Student: The target is a Rap1a immunity protein domain-containing protein from Enterobacteriaceae: MKEFSLFRLFFALVVIVGYSSNVSAMTVHDFISYKAMLMSANDPASPLTKDERAKIHLLEKMSNQNLSGIVDGALSLNDLSTLKGHSKIICYPAGEQLNVQKFSDHLADYYDHFEPSKRAVIASQRLGYFVTAFLIKSYPC

The starting design is an antibody Fv: VH: QVQLQHSGGGLEQPGGSLRISCAASGFTVRDYAMSWVRQAPGKGLQWVSTISEGTDTTHYADSVRGRFTVSRDTSKNMVYLQMNSLRVEDTALYYCVKRDSDDDFWGQGTLVTVSS VL: DIQMTQSPATLSVSPGETVTLSCRASQSVSLLYAWYRHKAGQAPMILVSGLSGRASGAPARFSGSGYGTEFTLTITSLQSEDFAVYYCLQYFNHSFTFGQGTKVEVK

Folding the sequences together gives this model.
């Protein structure tokens, strides 16, 4: 059960749109909603102001750092598990740098490919769980 | 100093037309998103329309789409709301709003009354 | 349109109290929300927004929090000018929606 405590702390430190009340429970729904906000900010037809668009772009940088942290944590746990005699379950390419923007887009696309009833269940899940499941699927051993 | 001066309110009959105006000073209306918000008697605030900054892209609440048109005249530094096919439920105090995420600015409003 | 539902509808409190007002969106608006105070006979005043926090003209006693569908406005140590109607606003998509309002009145 240490993993639940570390996982909560990891999630709390990795805040996409973090104002204090949201820190401990970033969900898949929160991530997808943030991606939709970015789409609105990039749409020249949206009624957002130039200043609002600039603030959303700053949040994009923070969101990308957050995702990078989640991935790093998952891959680190995956690698360290071999010290406990377990096989890796994620085989990320050696030497490959994470393109977080591309990963973020692929993660959102992965979510969109589920049937509506499954998306409703996934939306309530913690983002870190969903990211890790996506890494397992994307980089099988 | 930012100021928004309303004009053009008044009484109309259902099916009629009216144009209300907002004269801006202290900023250029083209450089900001400008909104219309209304409050019917005894009711809450209702967004009506927005014209985007830097473009002439417009947005409308469903209740007014097709009947109202927001526009601006940069040479006069004015924002307009053309209201056609007026209905009794369009009766309200209409506010012109300079949008800013940190500190928007609201005019004092102009009253539009639609009644037989 | 995205519906914004405020609670409570009316709140009776004494000056100096701390209150928390709530707003719920029918779907996520991320950080694209704001809170306004509206005193009778005056234009509405922006207090806080999700993107910017407390508005530059808003007193320090106002604070907001929330992301997605649930938002709160906290007013510490209510002053006489705070007995008014409060609105939340979403501006997430091409259509903006106010909540129905919360009236804060003197007990």
């Amino acid at each position: 059960m240490k993993e639940f405590s570390l996982f909560r702390l990891f999630f709390a430190l990795v805040v996409i749109v973090g104002y204090s009340s949201n820190v401990s429970a970033m969900t898949v729904h929160d991530f997808i909603s943030y991606k939709a906000m970015l789409m609105s900010a990039n749409d020249p037809a949206s009624p957002l102001t130039k200043d609002e668009r600039a603030k959303i772009h700053l949040l994009e940088k923070m969101s990308n750092q957050n995702l990078s942290g989640i991935v790093d944590g998952a891959l680190s746990l995956n690698d360290l598990s071999t010290l406990k005699g377990h096989s890796k379950i994620i085989c990320y390419p050696a030497g490959e740098q994470l393109n977080v923007q591309k990963f973020s887009d692929h993660l959102a696309d992965y979510y969109d490919h589920f049937e509506p009833s499954k998306r409703a269940v996934i939306a309530s899940q913690r983002l870190g769980y969903f990211v890790t499941a996506f890494l397992i699927k994307s980089y099988p051993c | 100093q930012v100021q928004l001066q309303h004009s053009g309110g008044g009484l109309e009959q259902p099916g009629g037309s009216l144009r209300i105006s907002c004269a801006a000073s202290g900023f250029t209306v083209r450089d900001y998103a400008m909104s219309w918000v209304r409050q019917a008697p005894g009711k809450g605030l209702q967004w009506v329309s927005t014209i985007s900054e830097g473009t002439d892209t417009t947005h409308y609440a469903d209740s007014v789409r097709g009947r109202f048109t927001v526009s601006r005249d940069t040479s006069k530094n004015m924002v307009y709301l053309q209201m056609n096919s007026l209905r009794v439920e369009d009766t309200a105090l209409y506010y012109c709003v300079k949008r800013d995420s940190d500190d928007d600015f609201w005019g004092q409003g102009t009253l539009v009354t639609v009644s037989s | 349109d995205i519906q914004m539902t405020q609670s409570p509808a009316t709140l009776s409190v004494s000056p100096g109290e701390t209150v928390t007002l709530s707003c719920r969106a029918s779907q996520s608006v991320s950080l694209l929300y704001a809170w306004y105070r509206h005193k009778a006979g005056q234009a509405p005043m922006i207090l806080v927004s999700g993107l910017s926090g407390r508005a530059s003209g808003a007193p320090a006693r106002f604070s907001g929090s929330g992301y997605g569908t649930e938002f709160t406005l906290t007013i510490t140590s209510l002053q006489s000018e705070d007995f008014a109607v409060y609105y939340c606003l979403q501006y997430f998509n091409h259509s903006f929606t106010f909540g129905q309002g919360t009236k804060v009145e003197v007990k």

How does it sit on the target?

Tutor: All structures and outcomes here are computed predictions, not measurements. Numbering is sequential along each chain; binder residues carry VH or VL, and the rest are the target's.

The target's loop from A45 to T49 lies against both chains, with P47 meeting VH H59, VL H94 and VL F96. VL S30, L31, L32 and F92 gather around M37 on a target helix. VH R99 forms a salt bridge with E52, and VH D102 with K55. This is our first working design.

Student: What is the expected affinity change for VL L31->F/L32->F/S52->N?

Tutor: A large decrease. In the working design both leucines touch M37, VL L32 also reaches L48, and VL S52 hydrogen-bonds to K55. The variant cannot be placed reliably, so its contacts cannot tell us which mutation is responsible.

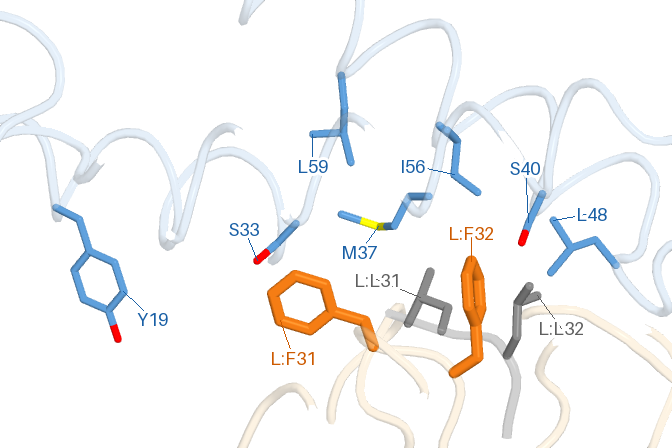
VL L31->F/L32->F near target M37, L48 and I56, with old side chains gray, new ones orange and target residues blue. Throughout, dashed lines are the polar contacts of just the one model drawn; the description keeps to bonds found in a majority of the models.

Student: Would you keep VL S28->P/L51->I/Y91->F or drop it?

Tutor: Drop it; predicted binding suffers. Proline lacks the hydroxyl of VL S28, and the hydrogen bond to S33 goes. VL I51 holds E52 and K55 but loses I56, perhaps because isoleucine branches closer to the backbone. VL F91 still lies against L48 and E52.

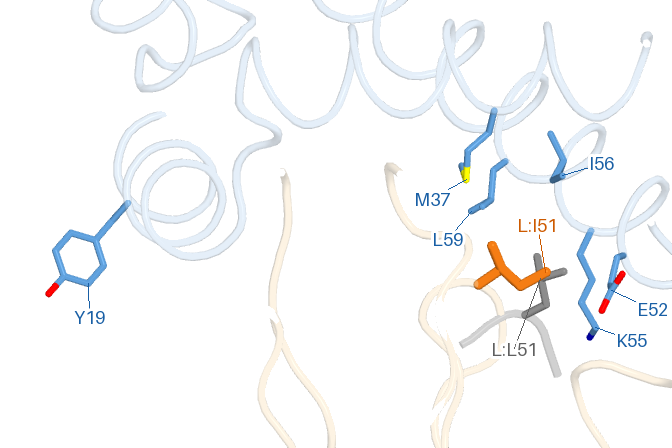
VL L51->I beside target E52, K55 and I56.

Student: What's the binding verdict on VH R99->S/VL G50->N/VL F92->Y?

Tutor: Unfavorable: much weaker predicted binding. Serine cannot replace the salt bridge from VH R99 to E52, and tyrosine adds a polar group to a ring that rests on A36 and M37. Either could matter, but the new pose is uncertain.

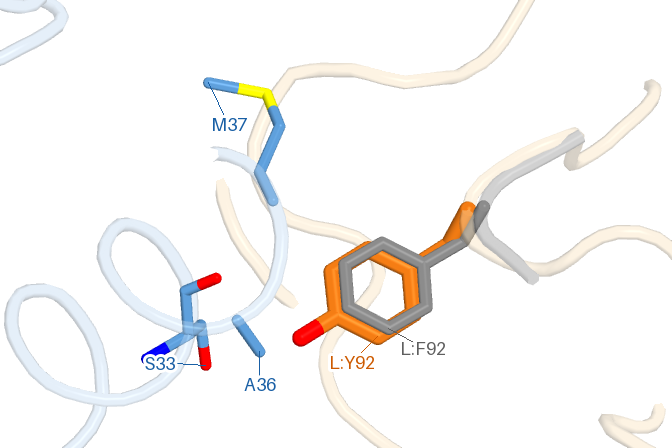
VL F92->Y overlaid on the working design's pose, near target A36 and M37.

Student: Does VL L31->F/Y91->Q/F96->V lose affinity for the target?

Tutor: Yes, a large loss is predicted. This step removes the rings that cover L48, E52 and P47 while enlarging a neighbor of M37. Lost aromatic packing is a plausible cause, though there is no dependable structure to show it.

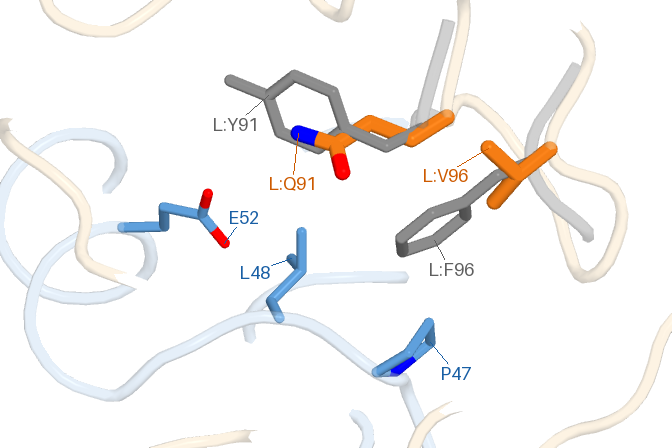
VL Y91->Q/F96->V overlaid on the working design's pose, near target P47, L48 and E52.

Student: How is the thermodynamic favorability of binding affected by VL G50->K/Y91->R/F92->S?

Tutor: It is predicted to fall sharply, and no clear binding mode emerges. VL Y91 and F92 normally shield hydrophobic L48 and M37, a job that charged arginine and small serine probably do poorly. VL G50 has no consistent contact to lose.

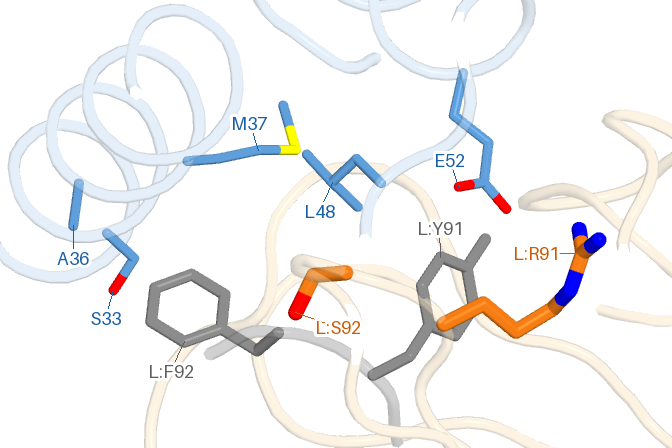
VL Y91->R/F92->S overlaid on the working design's pose, near target M37, L48 and E52.

Student: What affinity change is expected for VH H59->M/VL L32->R?

Tutor: A large decrease, with the pose unresolved. Methionine cannot reproduce the hydrogen bond from VH H59 to the backbone of A45. Arginine would also bring a charge between M37 and L48, where shedding its water is likely to be costly.

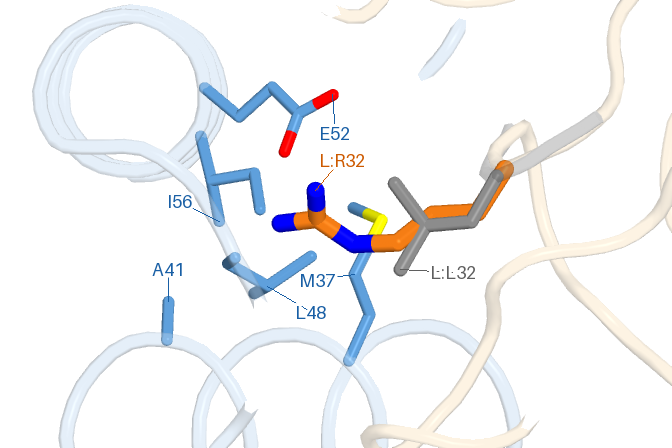
VL L32->R overlaid on the working design's pose, near target M37, L48 and I56.

Student: Would you keep or drop VH S52->V/VH R99->W/VL G50->L?

Tutor: Drop it; modelled binding suffers badly. VH R99 pairs with E52 and hydrogen-bonds to the backbone of P47, whereas tryptophan is rigid and uncharged. The other mutations enlarge residues with little target contact. Crowding is possible, but the variant has no trustworthy placement.

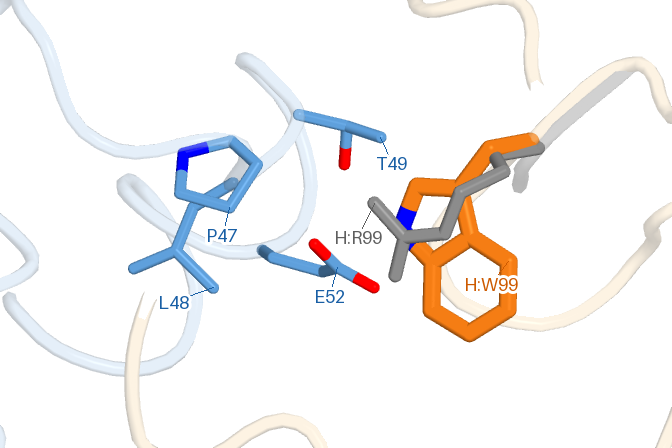
VH R99->W overlaid on the working design's pose, near target P47, T49 and E52.

Student: What's the verdict on VH E53->Y/VL S28->Y/VL F92->A?

Tutor: Unfavorable: weaker predicted binding. The tyrosines replace hydrogen-bond partners of the K50 backbone and S33, and alanine removes the ring against A36 and M37. The new contacts are uncertain, so the cost cannot be apportioned.

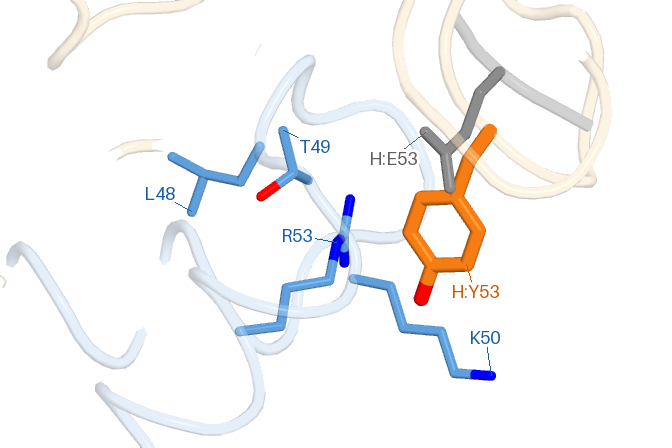
VH E53->Y near target T49, K50 and R53.

Student: Does VL G50->E/F96->V lose affinity?

Tutor: Yes, computed affinity falls steeply, with no settled pose. Proline rings stack well against aromatics, so valine may be a poor substitute for VL F96 beside P47. Glutamate also adds bulk and charge where there was no side chain.

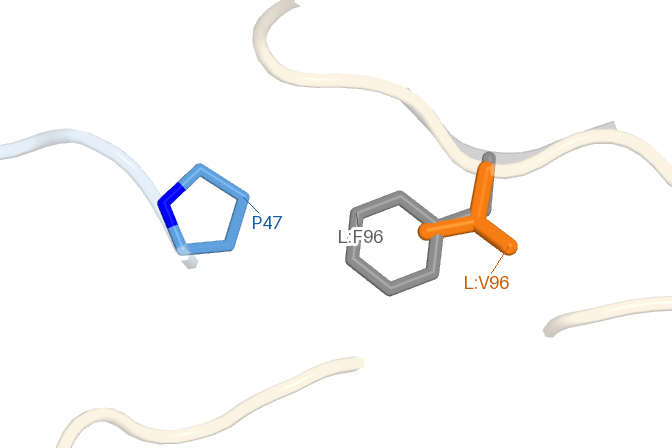
VL F96->V overlaid on the working design's pose, beside target P47.

Student: How does VH A33->G/VL S30->Y affect the favorability of binding?

Tutor: It goes down in the prediction. VH A33 only grazes P47 and T49, while VL S30 sits against S33 and M37. Glycine may loosen its loop, or tyrosine may be too large; without a reliable pose, both remain guesses.

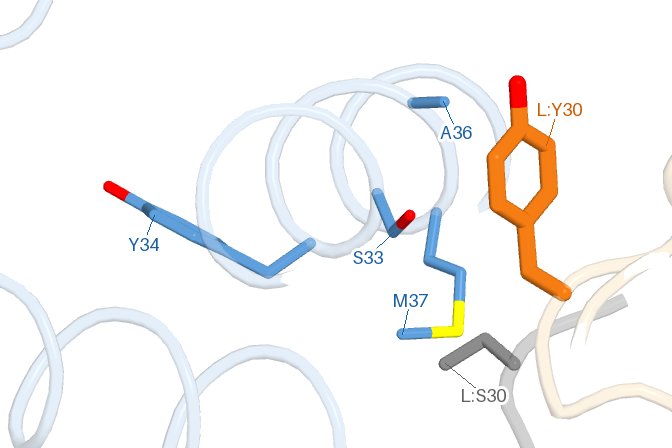
VL S30->Y near target S33, Y34 and M37.

Student: What is the expected affinity change for VH T57->S/VL S30->T/VL L32->F?

Tutor: An increase, so this becomes the working design. VL F32 keeps M37 and L48 and also reaches S40 and I56, suggesting that the ring fills this largely hydrophobic patch better. VH S57 and VL T30 retain their predecessors' contacts.

The pose shifts too: VH S52 gains a hydrogen bond to the A45 backbone and VL Y67 to D30, while VH D102 loses its bridge to K55 and VL S28 its bond to S33. No mutation earns sole credit, and VL L32->F fares badly with different companions in the first step.

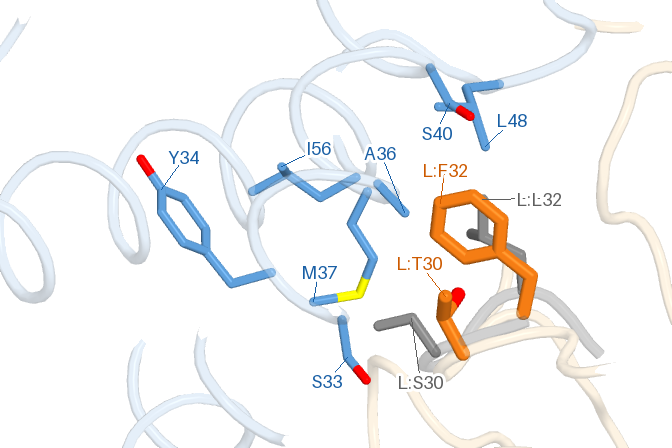
VL S30->T/L32->F near target S33, M37, S40, L48 and I56.

Student: Would you keep VH E53->D/VL F32->L/VL H94->K?

Tutor: Drop it; predicted binding suffers greatly. It gives up the new ring, shortens the residue against T49 and K50, and replaces VL H94, which hydrogen-bonds to D43 and lies along A45 to P47. Flexible lysine may not reproduce that fit, though the variant's placement is unclear.

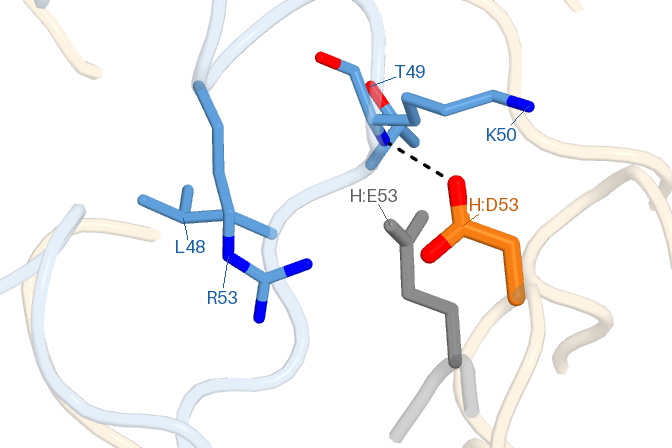
VH E53->D near target T49, K50 and R53.

Student: What's the binding verdict on VH E53->D/D100->S?

Tutor: Unfavorable: weaker modelled binding. VH D53 keeps its hold on K50 but no longer reaches T49. VH S100 removes a negative charge near the target's D51, which might seem helpful, yet only brushes T49. Glutamate's extra length may matter, although this step doesn't isolate it.

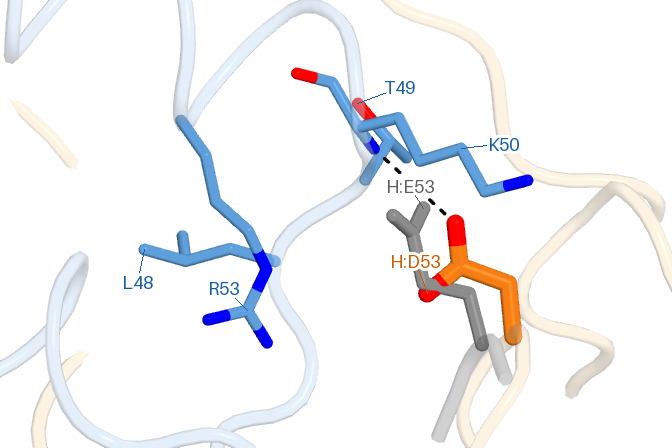
VH E53->D beside target L48, T49 and K50.

Student: Does VH A33->V/S101->P lose affinity for the target?

Tutor: No, it gains predicted affinity, and both mutations join the working design. VH V33 rests against T49, which alanine only skimmed. VH P101 stays against E52 but loses serine's backbone hydrogen bond to it, and VH R99 loses its bond to P47. Better packing or a stiffer loop may outweigh those losses.

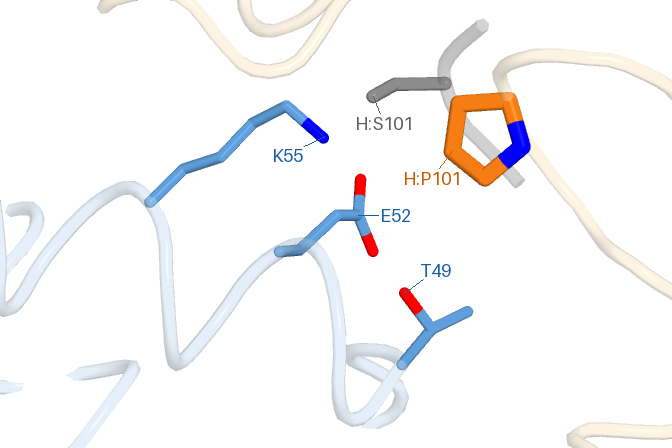
VH S101->P near target T49, E52 and K55.

Student: How is the favorability of binding affected by VH R99->H/VL F32->I?

Tutor: It is computed to drop a long way. Histidine, shorter and mostly neutral, loses the salt bridge to E52. VL I32 retains L48 but lets go of M37, S40 and I56. Charge pairing and hydrophobic packing shrink together, and both may contribute.

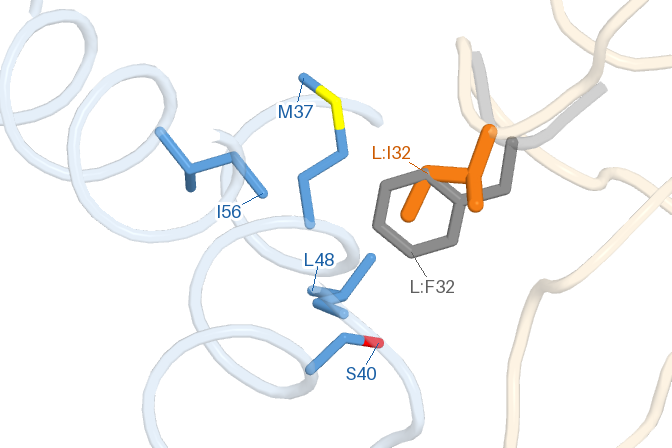
VL F32->I among target M37, S40, L48 and I56.

Student: What affinity change is expected for VL T30->S/L51->I/Y91->F?

Tutor: A large decrease, however conservative the mutations look. VL S30 loses S33, VL I51 loses L6 and I56, and VL F91, lacking the hydroxyl, loses the working design's hydrogen bond to E52. The latter two mutations also appear in the second step, suggesting that at least one fits poorly.

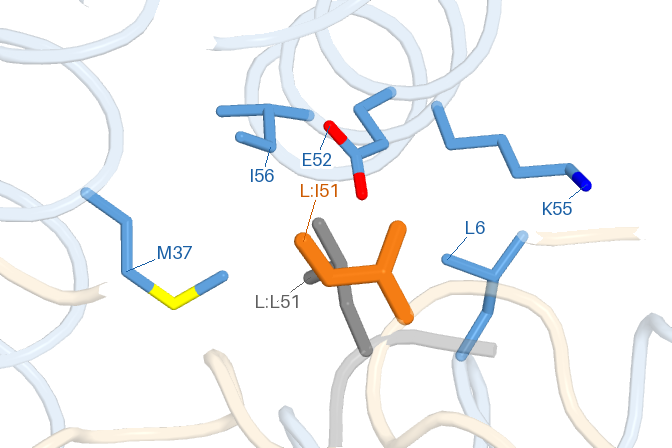
VL L51->I near target L6, E52, K55 and I56.

Student: Would you keep or drop VH H59->V/VL H94->V?

Tutor: Drop it; binding is predicted to suffer. VH V59 loses steady contact with A45 and P47. VL V94 touches only P47, giving up hydrogen bonds to D43 and S46. Valine seems too short and nonpolar to follow this target loop as the histidines do.

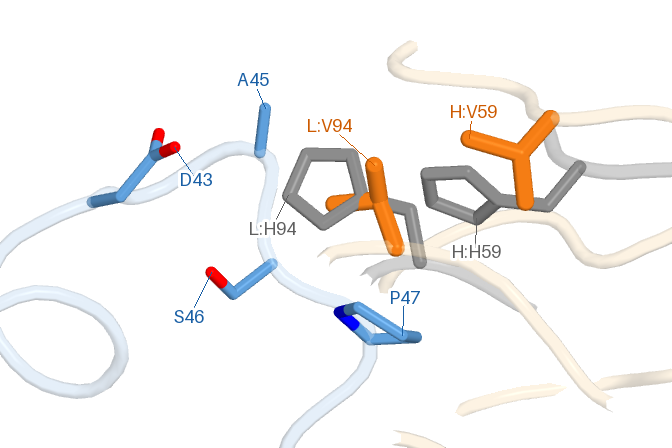
VH H59->V/VL H94->V near target D43, A45, S46 and P47.

Student: Which design comes out best overall?

Tutor: The one carrying VH A33->V/T57->S/S101->P and VL S30->T/L32->F. Its predicted binding is far better than the starting design's, with moderate confidence in the interface.

Its sequence is: VH: QVQLQHSGGGLEQPGGSLRISCAASGFTVRDYVMSWVRQAPGKGLQWVSTISEGTDSTHYADSVRGRFTVSRDTSKNMVYLQMNSLRVEDTALYYCVKRDPDDDFWGQGTLVTVSS VL: DIQMTQSPATLSVSPGETVTLSCRASQSVTLFYAWYRHKAGQAPMILVSGLSGRASGAPARFSGSGYGTEFTLTITSLQSEDFAVYYCLQYFNHSFTFGQGTKVEVK

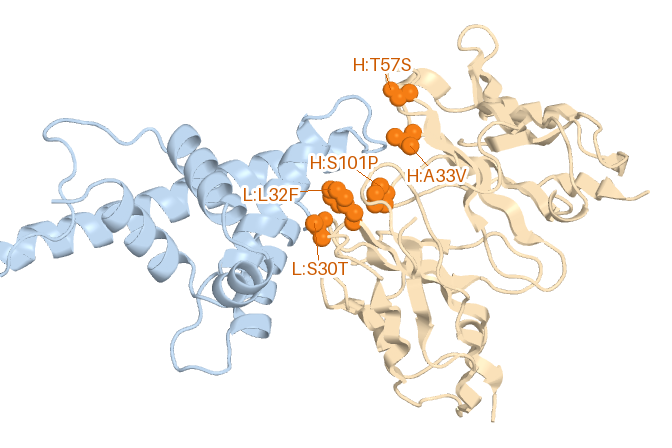
The final complex, with the target pale blue, the binder pale orange and side chains that differ from the start as orange spheres.

Student: What does this target want from a binder?

Tutor: The predictions favor close hydrophobic cover over M37, L48 and I56: phenylalanine at VL 32, supported by threonine at VL 30 and leucines at VL 31 and 51. Around E52 they favor arginine at VH 99 for charge pairing, tyrosine at VL 91 for packing and hydrogen bonding, and proline at VH 101.

Along the target's loop, they favor histidines at VH 59 and VL 94, an aromatic ring at VL 96 against P47, and valine at VH 33 with glutamate at VH 53 against T49.

They disfavor variants that put charge into the hydrophobic patch, strip the rings from VL 91, 92 or 96, enlarge VL G50 or replace VH R99. Since every step combines mutations, each preference for a single position remains an inference.